Reshaping a minibinder against an Mth938-like protein

A cysteine closes the chain of the target, an Mth938-like domain-containing protein, and it lies in a site made mostly of loops. The binder is a helical minibinder of 65 residues. All structures and effects on binding here are computed rather than measured, and may be mistaken.

Target sequence: MKITHYSFGKIVVDGNEYTQDLIVFPDKIFPSWWRKEGHCLCIEDLAEVLKNNVNILVVGTGAYERMRVPASLIEELKQKGIETFVSNTEKAVDLFNQFMDEGKNVAGAFHLTC

Starting binder: SNEEIRERLRRLKRRFLQAIKDTLLRIRDEGNLSAKERKALEFRYYLLYDPAEDFFDAIIRIFEQ

Folding the sequences together gives this model.
């Protein structure tokens, strides 16, 4: 899986264009990712991440960082063996690609708009 | 039941918010917009989308308690 483009509301993964929030795994995509509360990430929103047994989660909080990731969620993920990195989505895409180039078992959860 | 009401509200929320997003992306894709015009469009998206999302989330919370 390689992300070749990100702009406000659009991402290209392995040559396929997506305009909805998504979770990208090393070998598949979970499209149409909706959160329980749009501005605050919670563990229930990450069920697909937990099912896929990844070691690293990269969270893109939007171009304007409107999605919050509580410190308590990051700690809960750490207790489950998942190291979490949070940034705006442009930086998160770059970091996801970097971990993939390093052969890491990483998931990217990307909010594409604000 | 409260769970049934919450589920229906989440479906309505998603349909409503998706319509706003589709409208924005269509204007962007069909328009010959400058960089300044794209930024203005993104700001108008904020003005509509964020309050609508907060509204639905607040209403859904009424039925969690």
């Amino acid at each position: 899986m390689k992300i070749t483009h990100y702009s406000f509301g659009k991402i290209v993964v392995d040559g396929n264009e997506y305009t909805q929030d998504l979770i990208v795994f090393p070998d598949k995509i979970f499209p149409s990712w909706w959160r329980k509360e749009g501005h605050c990430l919670c563990i229930e929103d990450l069920a697909e991440v937990l099912k896929n047994n990844v070691n690293i989660l990269v969270v893109g909080t939007g171009a304007y960082e409107r999605m919050r990731v509580p410190a308590s969620l990051i700690e809960e993920l750490k207790q489950k063996g998942i190291e979490t990195f949070v940034s705006n989505t442009e930086k998160a895409v770059d970091l996801f690609n970097q971990f993939m180039d390093e052969g890491k078992n990483v998931a990217g959860a990307f909010h594409l708009t604000c | 039941s409260n769970e049934e009401i919450r589920e229906r509200l989440r479906r309505l929320k998603r349909r409503f918010l998706q319509a706003i997003k589709d409208t924005l992306l269509r204007i962007r894709d069909e328009g010959n917009l400058s960089a300044k015009e794209r930024k203005a469009l993104e700001f108008r998206y904020y003005l509509l989308y964020d309050p609508a999302e907060d509204f639905f989330d607040a209403i859904i919370r009424i039925f969690e308690q």

Each mutant is built on the working design, the best so far, and compared with it. Mutations are always in the binder. The starting design has no reliable placement on the target, so what its residues touch is unknown.

The first mutant combines Y46W and D50Y in helix 2, enlarging an aromatic ring and replacing an acid with another ring. It ranks about the same and is not kept. The added bulk leaves the placement unresolved.

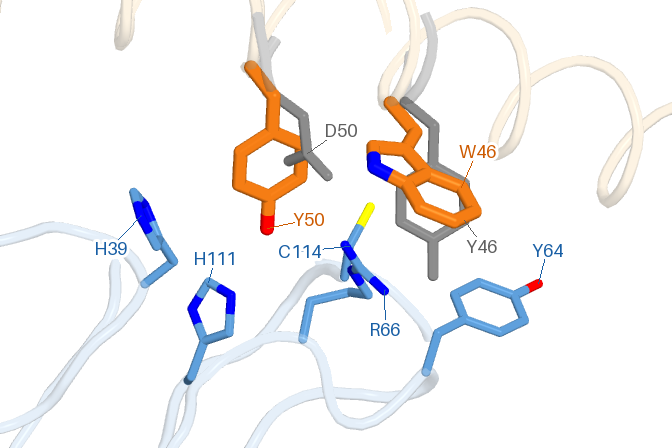
Y46W and D50Y, with old side chains in gray, new ones in orange, and target His39, Tyr64, Arg66, His111 and Cys114 in blue. These views use one predicted model apiece and draw its polar contacts as dashes; the text counts only contacts that most of the models share.

Y45R and Y49F alter two tyrosines of helix 2, making one positive and stripping the other of its hydroxyl. The pair ranks worse. With no dependable structure, neither mutation can be singled out as the cause.

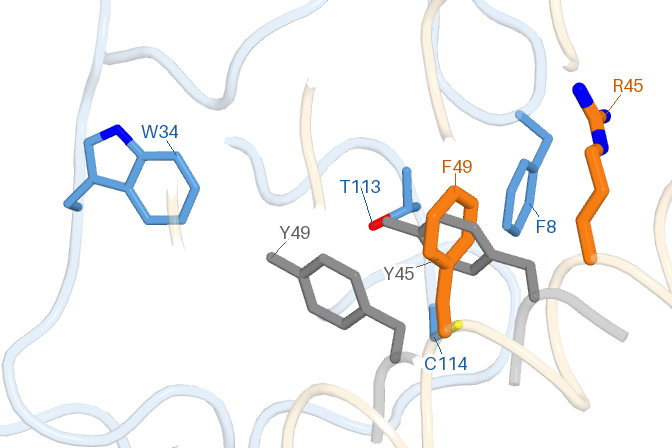
Y45R and Y49F with target Phe8, Trp34, Thr113 and Cys114.

D50S trades an aspartate for a small, neutral serine. Predicted affinity is essentially unchanged, and Ser50 makes no lasting contact with the target.

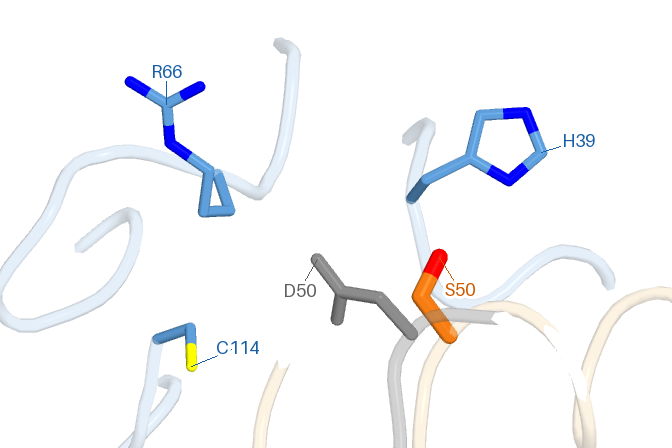
D50S with target His39, Arg66 and Cys114.

D50Y now puts tyrosine at that position on its own. The ranking holds level and the placement stays uncertain, so neither a smaller nor a larger residue has helped here.

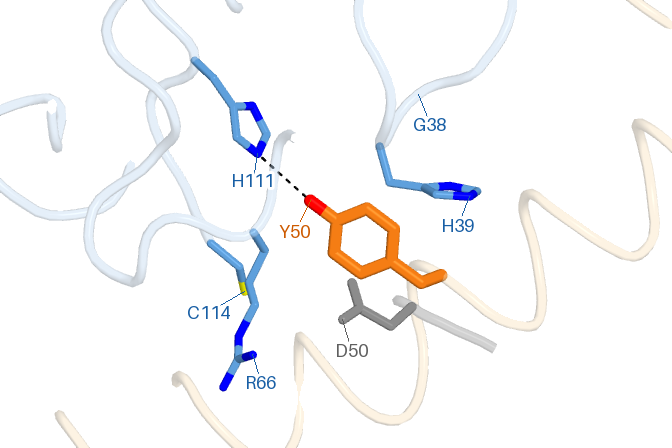
D50Y with target Gly38, His39, Arg66, His111 and Cys114.

K39D turns a positive charge early in helix 2 into a negative one. This makes little difference to the ranking, and no clear binding mode appears.

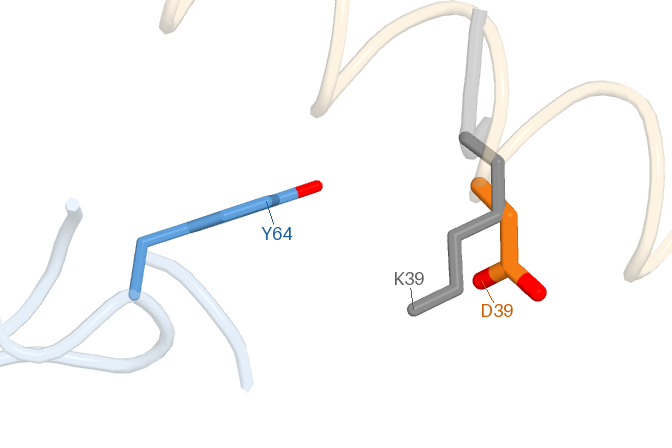
K39D with target Tyr64.

E42R makes the opposite reversal one turn along the helix. It is predicted to destabilize the complex. Like the Y45R and Y49F pair, it adds an arginine to this stretch, but there are no trustworthy contacts to show whether charge is responsible.

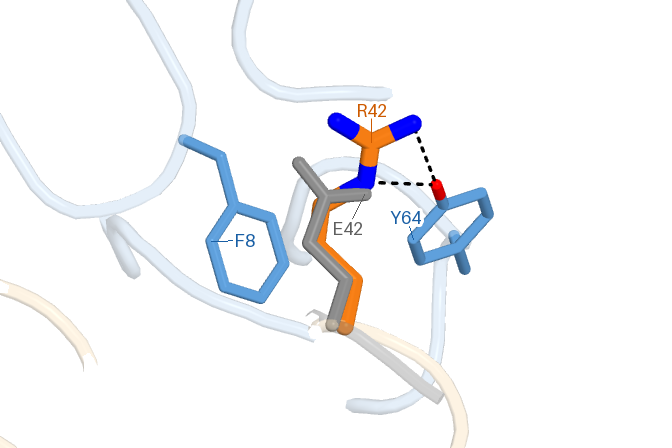
E42R with target Phe8 and Tyr64.

In helix 1, R10A cuts a long, positive side chain back to a methyl group. The mutant ranks alongside the working design and is still not placed reliably.

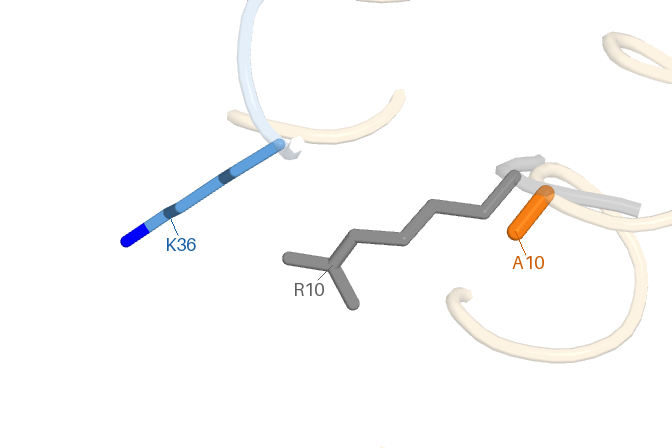
R10A with target Lys36.

K39I replaces the binder's Lys39 with a branched hydrocarbon. Predicted affinity hardly moves. Lysine, aspartate and isoleucine thus fare alike here, and the starting sequence remains the working design.

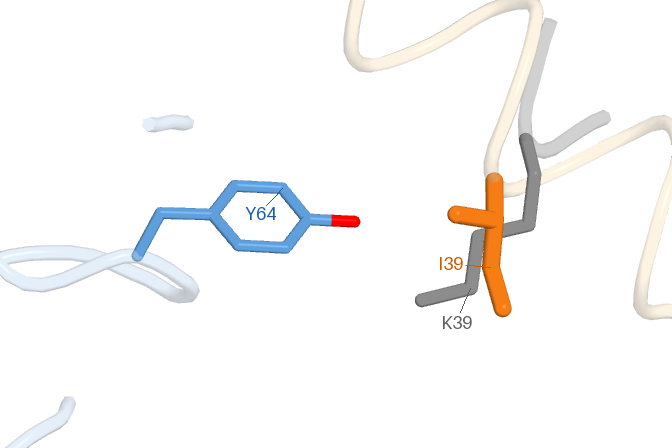
K39I with target Tyr64.

E53M exchanges a glutamate in helix 2 for a flexible, nonpolar methionine. It ranks better and becomes the working design. The binder now has a defined position, with Met53 resting against target Gly38 and His39. Glycine leaves the loop's backbone accessible, and methionine can probably cover it without the cost of burying a charge.

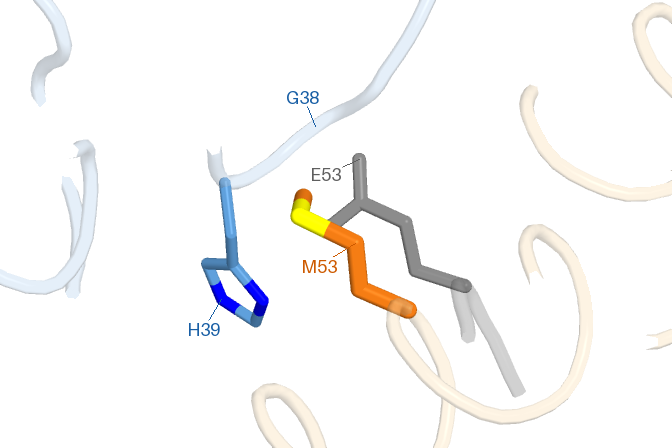
E53M with target Gly38 and His39.

Y49I replaces a helix 2 tyrosine that lies against target Cys114. Predicted affinity increases, and the mutation is carried forward. Ile49 has no consistent target contact in this model, so the contacts do not explain the gain. Perhaps the smaller side chain lets the helix settle more easily.

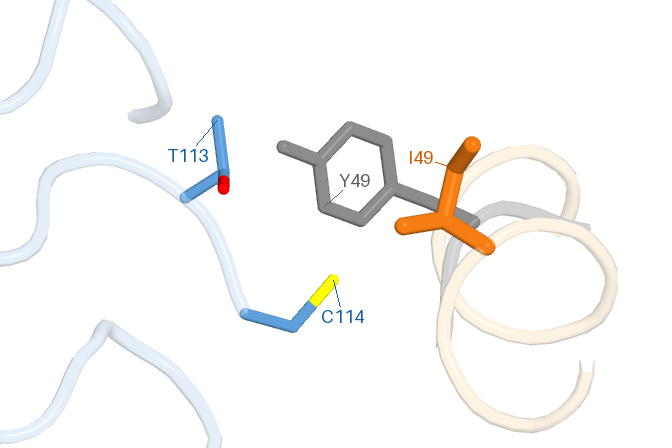
Y49I with target Thr113 and Cys114.

D57N converts an acid to an amide late in helix 2, where Asp57 hydrogen-bonds to the backbone of target Gly38. The mutant ranks far lower. Asn57 turns to target Glu37, touching it and hydrogen-bonding to its backbone and side chain. Elsewhere, binder Lys13, Glu42 and Tyr46 gain hydrogen bonds to the target's Lys36 backbone, Tyr64 and Arg66, respectively. However, binder Asp29 loses its salt bridge to target Lys10, and binder Phe43 leaves Tyr64. The aspartate, a good acceptor for a backbone NH, may hold the whole binder in a register that the new bonds cannot make up for.

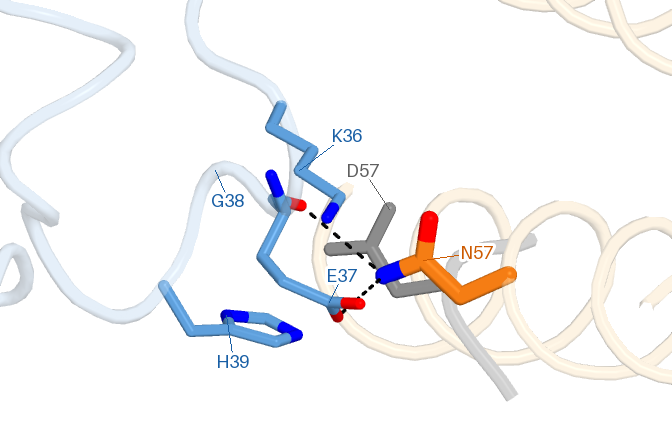
D57N with target Lys36, Glu37, Gly38 and His39.

Y45E puts glutamate in place of a ring that contacts target Phe8, Thr113 and Cys114. Predicted affinity decreases sharply, and the binder no longer has a dependable position. A carboxylate is probably a poor substitute for an aromatic surface on this fairly nonpolar patch.

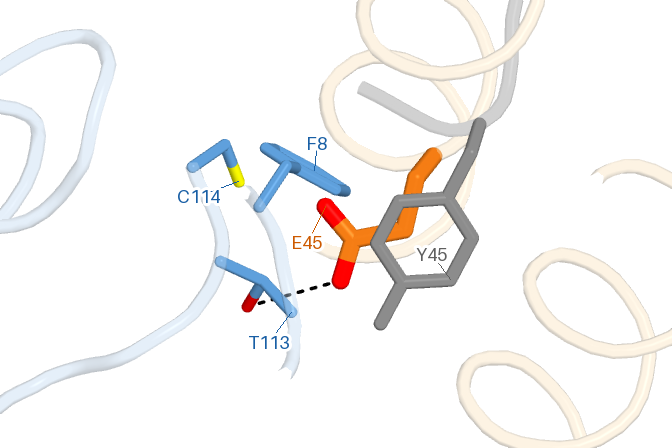
Y45E with target Phe8, Thr113 and Cys114.

K21T shortens a helix 1 lysine that hydrogen-bonds to the backbone of target Thr19. It is predicted to stabilize the complex and joins the working design. Thr21 only grazes target Thr19 and Thr113. The lost bond may have been worth less than the cost of confining a long, charged side chain at the interface.

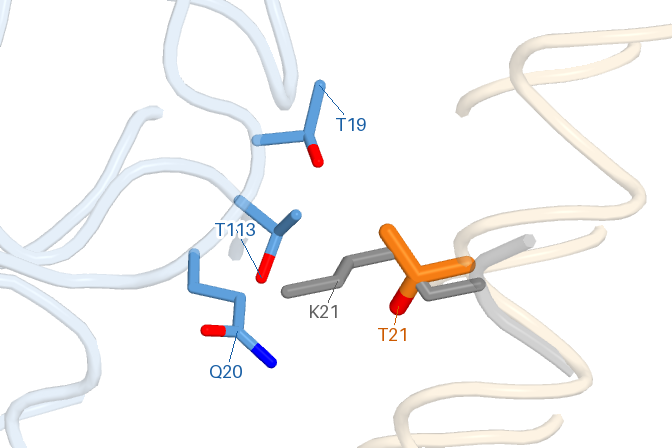
K21T with target Thr19, Gln20 and Thr113.

D50S returns in a design where Asp50 hydrogen-bonds to target His39 and lies against target Arg66, forming a salt bridge. This mutant ranks far worse, and its placement becomes uncertain. At this stage, the binder seems to depend on those polar contacts to locate helix 2.

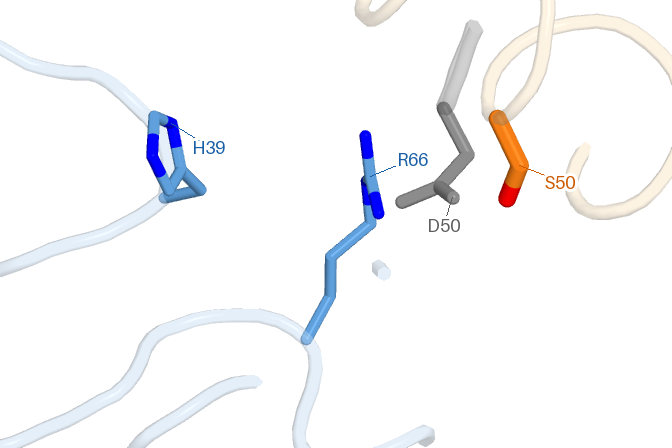
D50S with target His39 and Arg66.

L24M and P51G come together. Leu24 in helix 1 touches target Phe8, while Pro51 in helix 2 has no regular partner on the target. The mutant ranks higher, and both mutations are kept. Met24 stays on Phe8, binder Tyr46 and Ile49 join it there, and Ile49 also reaches target Thr113. Meanwhile, binder Tyr45 withdraws from Phe8, Thr113 and Cys114. Methionine may mold better to the ring, and removing a proline may relax helix 2, but their contributions cannot be separated.

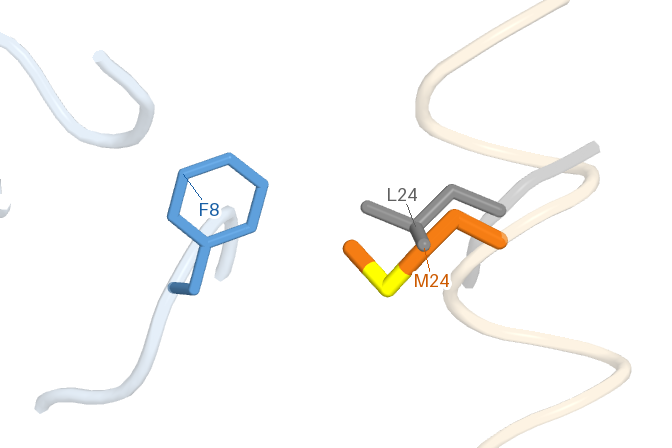
L24M with target Phe8.

F16A is paired with D50S on this new background. Phe16 in helix 1 makes no sustained target contact, and Asp50 still engages His39 and Arg66. Predicted affinity decreases. Ser50 hydrogen-bonds to Arg66, and binder Asp54 takes over the salt bridge. Losing the phenyl ring might weaken the binder's own packing, though this pair alone cannot establish that.

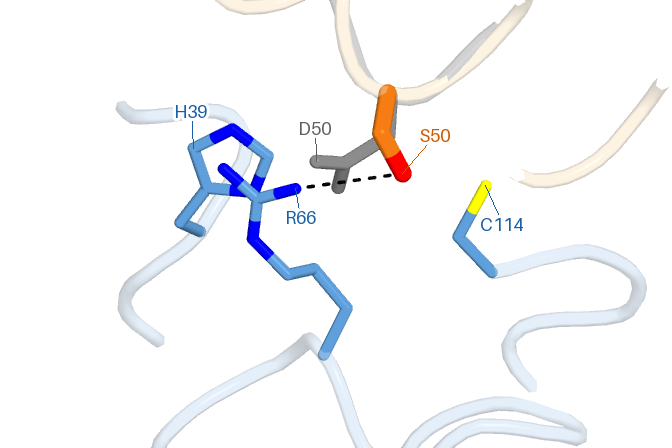
D50S, from the mutant with F16A, beside target His39, Arg66 and Cys114.

D50S with I59A removes the same aspartate from His39 and Arg66 and trims a helix 2 isoleucine that has no persistent target contact. The combination is predicted to destabilize the complex greatly, and no reliable placement remains. Ile59 may support the fold that presents the binding face.

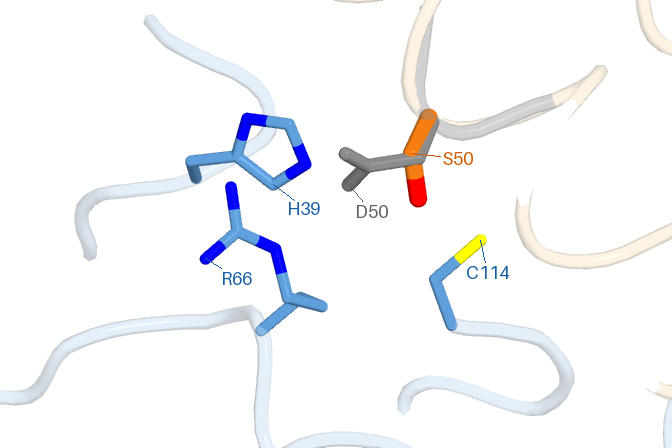
D50S, from the mutant with I59A laid onto the earlier design's pose, beside target His39, Arg66 and Cys114.

E4A with D50S couples the same change opposite His39 and Arg66 to the loss of a glutamate near the start of helix 1, outside the interface. The ranking is about even, so the working design stands. Ser50 hydrogen-bonds to Arg66 and touches target Cys114. Binder Asp54 forms a salt bridge with Arg66, while binder Tyr46 loses contact with it.

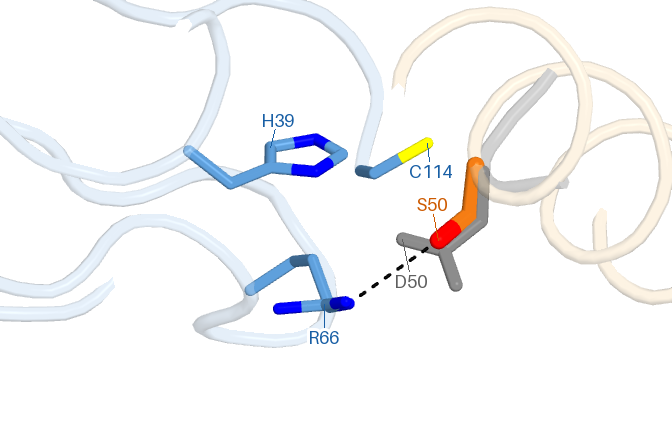
D50S, from the mutant with E4A, beside target His39, Arg66 and Cys114.

D50S alone isolates the loss of the aspartate that meets His39 and Arg66. Predicted affinity stays about the same, and the mutation is not adopted. The contacts shift just as they do with E4A present. Asp54 apparently compensates, which may be why a mutation so costly before L24M and P51G is now tolerated. The comparison also points to F16A and I59A as the harmful members of their pairs, at least alongside Ser50.

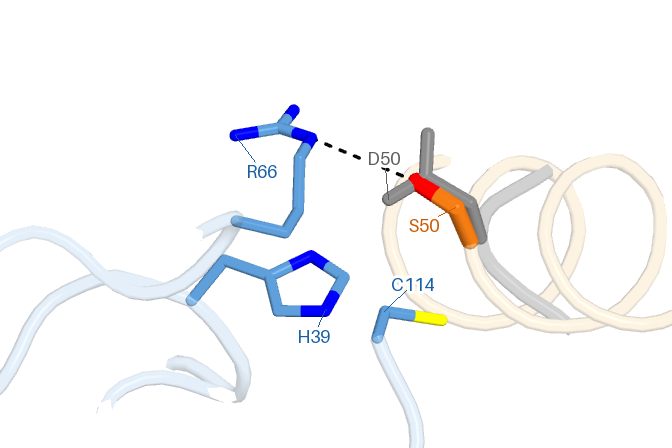
D50S alone with target His39, Arg66 and Cys114.

The best design overall carries K21T, L24M, Y49I, P51G and E53M. It ranks far better than the start, and its interface is predicted with confidence.

Final binder: SNEEIRERLRRLKRRFLQAITDTMLRIRDEGNLSAKERKALEFRYYLLIDGAMDFFDAIIRIFEQ

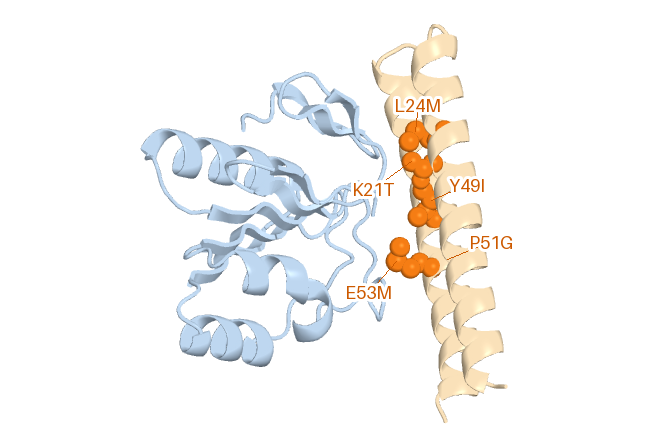
The final complex, with the target in pale blue, the binder in pale orange and the side chains that differ from the start as orange spheres.

The predictions favor a binder that surrounds target Phe8 with mostly nonpolar surface, supplied here by Met24, Tyr46 and Ile49. The latter two also cover target Cys114, and the rings of binder Phe43 and Tyr46 meet target Tyr64. Along helix 1, Arg14 and Leu17 lie against target Trp34, Arg28 hydrogen-bonds to target Ser7 and the Phe8 backbone, and Asp29 pairs with target Lys10. At binder position 21, a short, neutral threonine is preferred to lysine.

At the target's Gly38 and His39 loop, the models favor methionine at binder position 53, with an aspartate at 57 to accept a backbone hydrogen bond. Target Arg66 appears to want an acid nearby, either Asp50 or, in the final background, Asp54. The changes to avoid are an amide at 57, an acid at 45 while that position faces Phe8, and probably alanine in place of binder Phe16 or Ile59, whose hydrophobic bulk seems to matter even outside the interface.